Student: The target is a RidA family protein from a Candidatus Bathyarchaeota archaeon, and the binder is a nanobody, numbered sequentially along its chain.

Target sequence: MMKEAILSKKFPKSDLPFSHGFKAGNFVFTSGQVGRNPETGELAEGIEEQTKQTLKNIEIILEEAGCSKSDIIKVTVFLPDIRDYNDMNKVYGNFFNKPHPARSCVEAKLANQKYKVEIEAIAYKNS

Starting binder: EVQLQASGGGLVQAGGSLRLSCAASRSYLSFVITGWYRQAPGKQRELVASINIYGKTKYPDSVKGRFAISRDNAENTVYLQMNSLKPEDTAVYYCNTEEFYARDFWGQGTQVTVSS

The predicted pose of the binder on its target:
């Protein structure tokens, strides 16, 4: 089974020890994404705008691997404050068409206190 | 691990200028957003300038036209040129870096005092 790191030039260069995503056979895995604009590095304000940007960043990574959001089968959502669940869900629900991916949503502290959401995704695509 | 060293503060008369420096301990600044923040006693820390990874700058209205941030990647240093200084600019000035996915780093502060 061929494995291939996904490194997108649409994101800033980094010496951090992870790839934007990884492809293994028909599966594509993204790293956890946050609500920063990849063109400026700036963090969006508030849970709704951070969720929107986070999902857009996942889409950029998947497109680098030849996938689209319709190929997503599993999503994990991390919220530092579970009270943001409904506001996150509003944006999340507008992003996906039915049928929706499988999902976990949990409360967890994130790598930066300014992040209000982090999302990772698994995609599957028969060539 | 990166370390940030801010310097260049001091006492200056109103209308004067100062240039602050923020030196990084390794080649790093082209991968991060770098910002200058200030904090006066009893006040919240506020952003006064930022420069993104592509060199685009942002300033709040309170300093726009008077302050200029720049980056020298060869010297591993970000600068803040502060002109037309006012007593209201008196504060401890801090530099920071923001990585896309993870941690921020903060320098030690440097005092700027603007006398009337």
């Amino acid at each position: 089974m061929m494995k291939e790191a996904i490194l997108s030039k649409k994101f800033p260069k980094s010496d951090l020890p992870f790839s934007h995503g990884f492809k293994a056979g028909n599966f594509v895995f993204t790293s956890g994404q946050v609500g920063r604009n990849p063109e400026t590095g700036e963090l969006a304000e508030g849970i709704e705008e951070q969720t929107k940007q986070t999902l857009k960043n996942i889409e950029i990574i998947l497109e680098e691997a030849g996938c689209s959001k319709s190929d997503i089968i599993k999503v994990t959502v991390f919220l530092p404050d579970i009270r943001d669940y409904n506001d996150m869900n509003k944006v999340y629900g507008n992003f996906f068409n039915k049928p929706h991916p499988a999902r976990s949503c949990v409360e967890a502290k994130l790598a930066n206190q300014k992040y209000k959401v982090e999302i990772e995704a698994i995609a599957y695509k028969n060539s | 691990e990166v370390q940030l060293q801010a310097s260049g503060g001091g006492l200056v008369q109103a209308g004067g200028s100062l240039r602050l420096s923020c030196a990084a301990s390794r080649s790093y600044l082209s991968f991060v957003i770098t910002g200058w923040y200030r904090q006066a006693p009893g006040k919240q820390r506020e952003l006064v300038a930022s420069i993104n990874i592509y060199g685009k700058t942002k300033y709040p209205d309170s300093v726009k036209g008077r302050f200029a941030i720049s980056r020298d990647n060869a010297e591993n240093t970000v600068y803040l040129q502060m002109n037309s200084l006012k007593p209201e600019d008196t504060a401890v000035y801090y530099c920071n870096t923001e990585e896309f996915y993870a941690r921020d780093f903060w320098g030690q502060g440097t005092q700027v005092t603007v006398s009337s």

What is the site like?

Tutor: It is mostly loops, including target stretches Phe11 to Phe18, Gly32 to Glu42 and Ala111 to Tyr115. All structures and outcomes here are computed, not measured. Each candidate is compared with the baseline, the best design so far.

Student: The first candidate changes binder Ile33 to Thr and Phe100 to Ile. In CDR1, Ile33 rests against target Gly41 and Glu42. In CDR3, Phe100 packs against target Phe11, Pro12, Arg36, Asn37, Pro38 and Gly41, and its backbone hydrogen-bonds to Arg36 and Tyr115. Is the result predicted to be stickier?

Tutor: No, far less sticky, with no reliable pose. Both mutations shrink nonpolar side chains, so lost packing is plausible, but their effects cannot be separated.

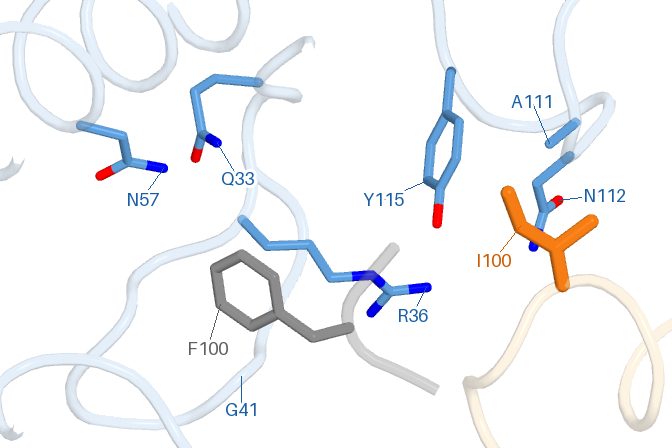
Phe100 to Ile, overlaid on the baseline pose near target Arg36, Gly41 and Tyr115, with the old side chain gray, the new orange and target residues blue. Only one of the repeated predictions is pictured each time, with dashes for its possible hydrogen bonds; a bond that most other predictions lack is treated as absent in the text.

Student: Would binder Ile33 to Glu with Tyr54 to Trp give a firmer predicted hold? Ile33 meets target Gly41 and Glu42, while Tyr54, in CDR2, lies against Glu39.

Tutor: No, a far weaker one, and the placement is uncertain. Glu33 might repel target Glu42, or the larger ring might fit poorly.

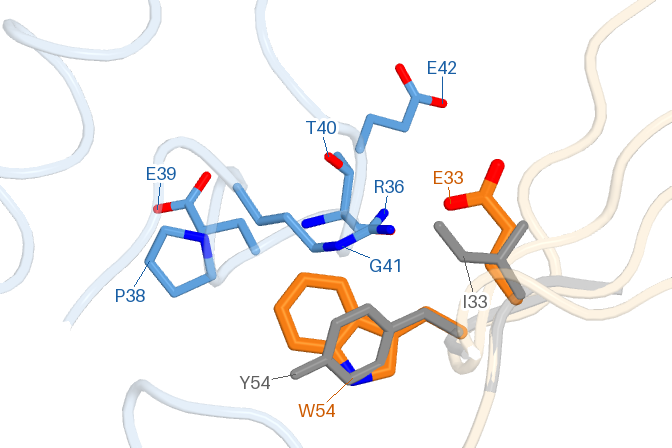
Tyr54 to Trp and Ile33 to Glu, overlaid on the baseline pose beside target Glu39, Gly41 and Glu42.

Student: Take binder Phe100 to Leu alone, replacing the ring among target Phe11, Pro12 and Pro38. Is predicted binding worse?

Tutor: Yes, far worse, and no convincing complex emerges. Leucine is also hydrophobic, so the site probably needs phenylalanine's size and flat shape.

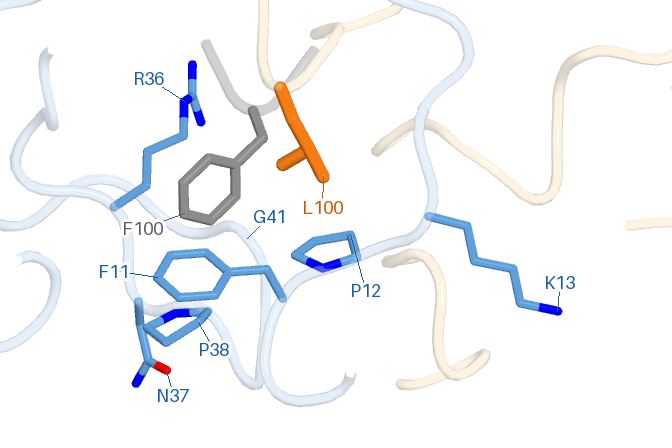
Phe100 to Leu, overlaid on the baseline pose among target Phe11, Pro12, Arg36 and Pro38.

Student: What about binder Arg26 to Tyr with Glu98 to Asp? Arg26 forms a salt bridge with target Asp15, and Glu98 with Arg36 and Lys114. Is that stickier?

Tutor: No, it is predicted to be less sticky, with an unresolved pose. Tyrosine lacks the positive charge and aspartate has a shorter reach, so either could cost a salt bridge.

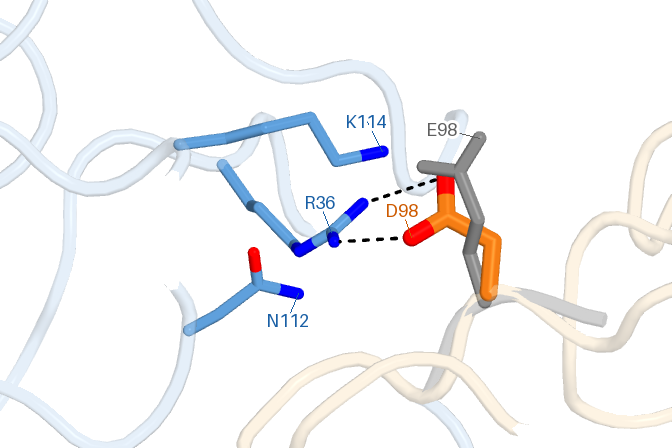
Glu98 to Asp, with target Arg36, Asn112 and Lys114.

Student: With binder Phe100 to Val, again replacing the ring against target Phe11 and Pro12, would the hold be firmer?

Tutor: No, the predicted hold is far weaker, and the binder cannot be placed reliably. Valine is smaller than leucine and presumably leaves more of the ring's space empty.

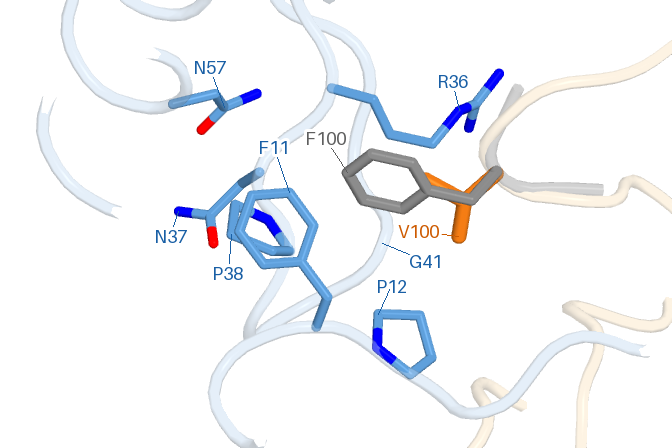
Phe100 to Val, with target Phe11, Pro12, Arg36 and Pro38.

Student: Next come binder Lys58 to His and Asp104 to Asn. Lys58 pairs with target Glu42, while Asp104 pairs with Lys114 and hydrogen-bonds to Asn112. Is binding worse?

Tutor: Yes, far worse in the prediction, with no trustworthy pose. Asparagine is neutral and histidine mostly so, which probably sacrifices both charge pairs.

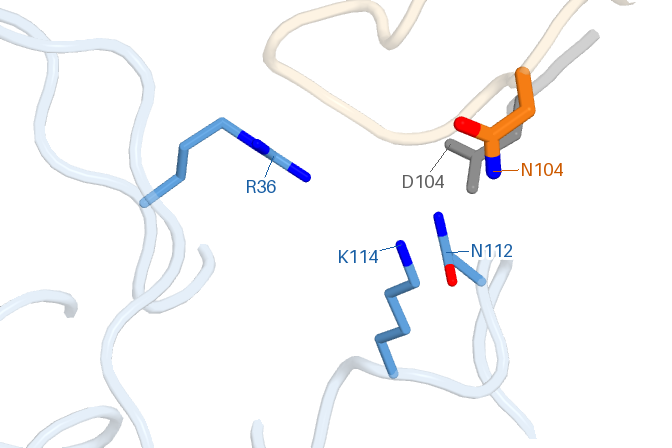
Asp104 to Asn, with target Arg36, Asn112 and Lys114.

Student: Do binder Ile33 to Thr and Ala102 to Ile make it stickier? Ile33 touches target Gly41 and Glu42, and Ala102's backbone hydrogen-bonds to Asn112 and Tyr115.

Tutor: No, predicted stickiness falls sharply and the pose is unclear. A branched side chain may crowd that close backbone approach, though Thr33 could also be responsible.

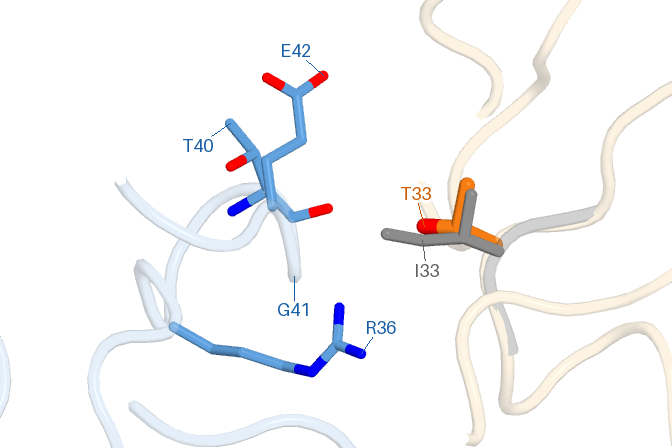
Ile33 to Thr, overlaid on the baseline pose near target Arg36, Gly41 and Glu42.

Student: Would binder Leu29 to Glu with Ala102 to Gly hold more firmly? Leu29 has no lasting target contact, and Ala102 has those backbone bonds to Asn112 and Tyr115.

Tutor: Yes, far more firmly, as predicted, so both mutations enter the baseline. Gly102 keeps the bonds, and Glu29 makes no consistent contact. Binder Val32 now packs against target Pro12, Arg36 and Gly41, and binder Glu99 is no longer close to the like-charged Asp15. Binder Phe31 loses target Lys13, and Phe100 loses Gly41. Glycine may let the loop settle, but neither mutation can take sole credit.

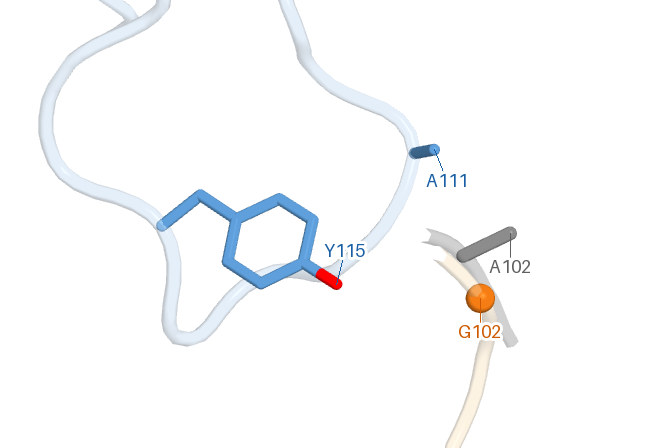
Ala102 to Gly, with target Ala111 and Tyr115.

Student: On that baseline, consider binder Ile33 to Val and Arg103 to Gly. Ile33 rests on target Gly41, and Arg103 only grazes Ala111 and Asn112. Is binding worse?

Tutor: Yes, predicted binding is worse. Val33 just brushes target Arg36, Gly41 and Glu42, and Gly103 has no persistent contact. Binder Tyr101 gains target His20, but hydrogen bonds from binder Glu99 to Arg36 and Asp104 to Asn112 disappear. Valine may be too short, or consecutive glycines too floppy.

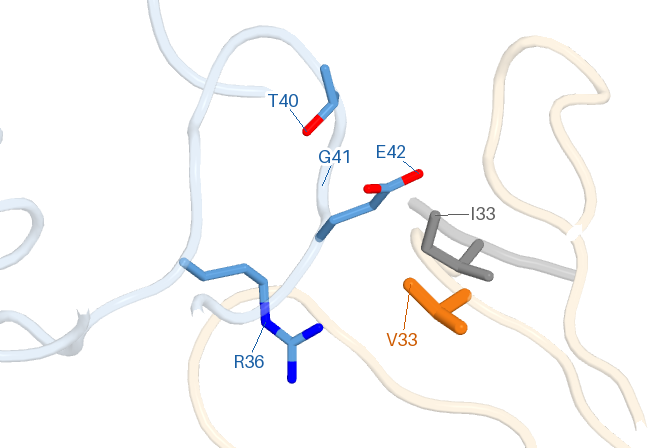
Ile33 to Val, with target Arg36, Gly41 and Glu42.

Student: Is it stickier with binder Ile33 to Met and Asp104 to Gly? The old residues contact target Gly41 and the Asn112–Lys114 pair, respectively.

Tutor: No, less sticky by prediction. Met33 leans on Glu42 instead, and Gly104 hardly reaches Asn112. Binder Glu98 gains packing on Lys114, but backbone bonds from binder Glu99 to Arg36 and Gly102 to Asn112 go. Losing Asp104's salt bridge and hydrogen bond is a likely contributor.

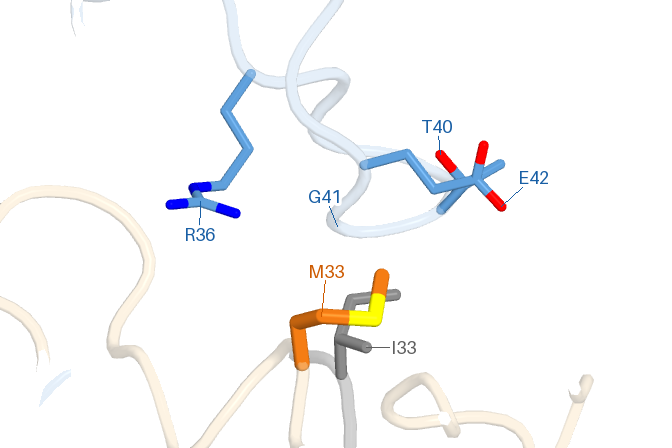
Ile33 to Met, with target Arg36, Gly41 and Glu42.

Student: Would binder Phe100 to Trp with Tyr101 to Trp grip more firmly? Phe100 sits among target Phe11, Pro12 and Arg36 to Pro38. Tyr101 packs against Leu16, Phe18 and Gln33, hydrogen-bonding to Gln33 and, through its backbone, Tyr115.

Tutor: No, the predicted grip is far weaker. Trp100 keeps its contacts and adds Gly41. Trp101 touches Phe11, Phe18, His20 and Gln33, but loses Leu16 and both hydrogen bonds. Despite new contacts from binder Tyr37 and Asp104, Ile33's packing and backbone bonds from Glu99 and Gly102 to Arg36 and Asn112 vanish. The larger rings may displace the loop.

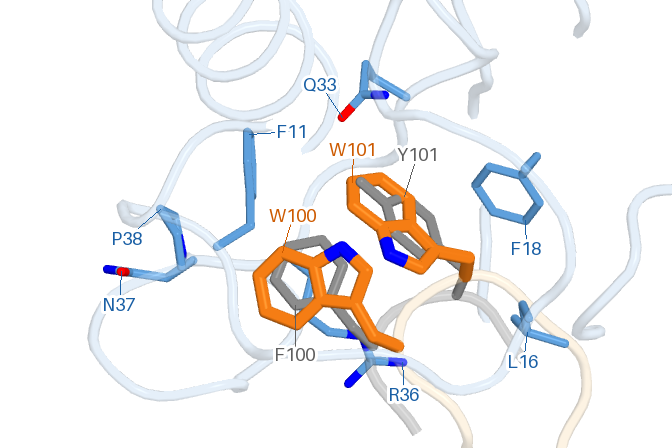
Phe100 to Trp and Tyr101 to Trp, with target Phe11, Phe18, Gln33 and Arg36.

Student: Is binding worse after binder Phe100 to Asn and Asp104 to Tyr? These replace the ring against target Phe11 and Pro12 and the acid paired with Lys114.

Tutor: Yes, it is predicted to be far worse, without a dependable pose. Small, polar asparagine probably cannot replace the ring's packing, and tyrosine cannot supply the charge.

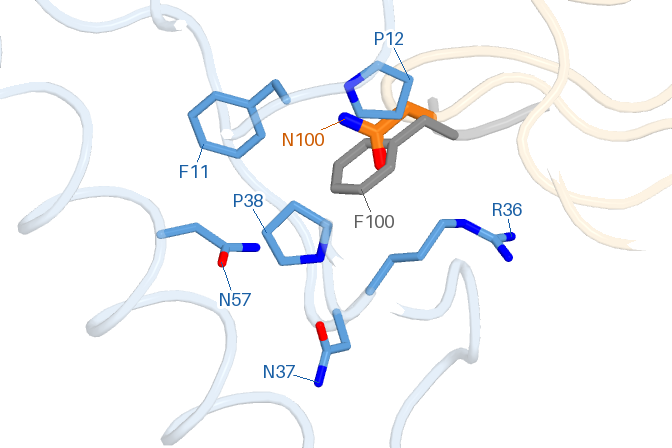
Phe100 to Asn, with target Phe11, Pro12, Arg36 and Pro38.

Student: Do binder Phe100 to Ile and Tyr101 to Phe add stickiness? Phe100 lies against target Phe11 and Pro12, and Tyr101 against Leu16 and Phe18, hydrogen-bonding to Gln33.

Tutor: No, predicted stickiness drops steeply, and the placement is doubtful. Given the leucine and valine results, losing Phe100 could suffice, so the value of Tyr101's hydroxyl remains unknown.

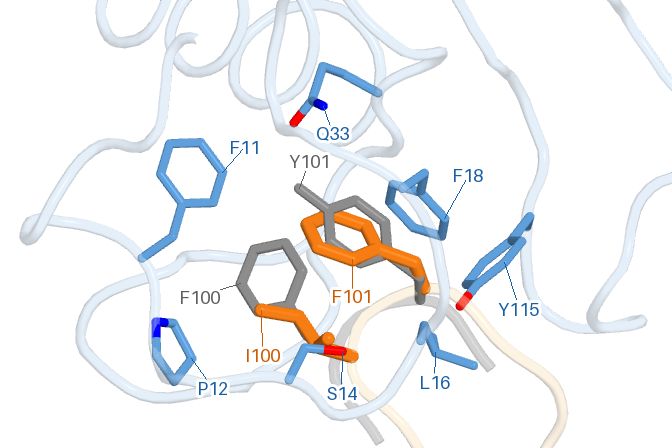
Phe100 to Ile and Tyr101 to Phe, with target Phe11, Pro12, Phe18 and Gln33.

Student: Would binder Glu99 to Gln with Arg103 to Pro hold more firmly? Glu99's backbone bonds to target Arg36, and Arg103 skims Ala111 and Asn112.

Tutor: Yes, the predicted hold is firmer, and both mutations join the baseline. The contacts are unchanged, so they don't explain the gain. Proline might stiffen the loop, or glutamine might suit the surroundings better than a charge.

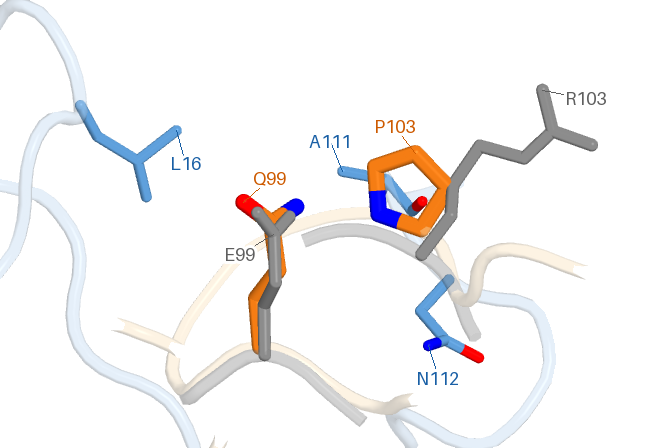
Glu99 to Gln and Arg103 to Pro, with target Leu16, Ala111 and Asn112.

Student: Does binder Tyr54 to Lys worsen binding? The tyrosine now packs against target Glu39 and Thr40 and hydrogen-bonds to Glu39's backbone.

Tutor: No, predicted binding improves, making this the baseline. Lys54 retains only the packing on Glu39, but binder Asn52 gains a hydrogen bond to target Glu42, and binder Ile53 a backbone bond to Thr40. Lysine may let CDR2 settle closer and suit this acidic loop, although no new salt bridge appears.

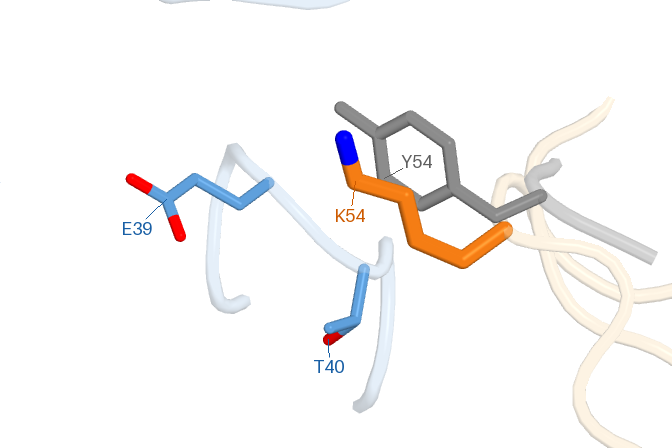
Tyr54 to Lys, with target Glu39 and Thr40.

Student: Which design is best overall?

Tutor: That one, carrying Leu29 to Glu, Tyr54 to Lys, Glu99 to Gln, Ala102 to Gly and Arg103 to Pro. Its predicted binding is far better than the start's, with a confidently modelled interface.

Final binder: EVQLQASGGGLVQAGGSLRLSCAASRSYESFVITGWYRQAPGKQRELVASINIKGKTKYPDSVKGRFAISRDNAENTVYLQMNSLKPEDTAVYYCNTEQFYGPDFWGQGTQVTVSS

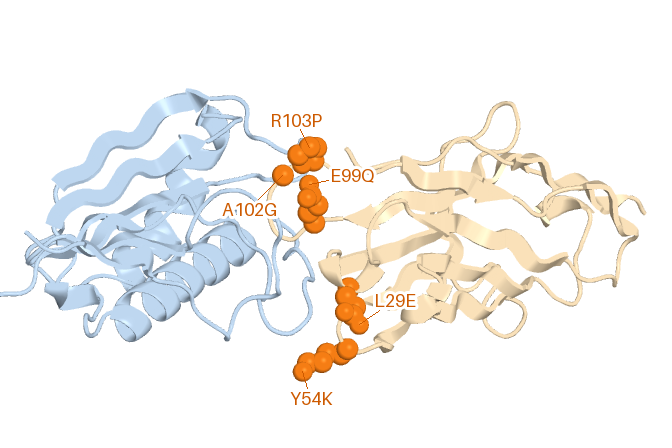
The final complex, with the target pale blue, the binder pale orange and side chains that differ from the start as orange spheres.

Student: So what does this target want from a binder?

Tutor: The predictions favor phenylalanine at binder position 100, against target Phe11, Pro12 and Arg36 to Pro38, with Tyr101 against Leu16, Phe18 and Gln33. Around these rings they favor complementary charges: binder Glu98 and Asp104 facing target Arg36 and Lys114, Arg26 facing Asp15, and Lys58 facing Glu42. Binder Val32 and Ile33 supply nonpolar packing near target Gly41, and Lys54 suits the Glu39 loop.

They also favor Gly102, whose backbone meets target Asn112 and Tyr115, along with Gln99 and Pro103, though each arrived with another mutation. They disfavor smaller aliphatic residues at 100 most clearly. On the evidence of paired mutations, they also argue against twin tryptophans at 100 and 101, replacing Ile33, and disturbing the salt bridges.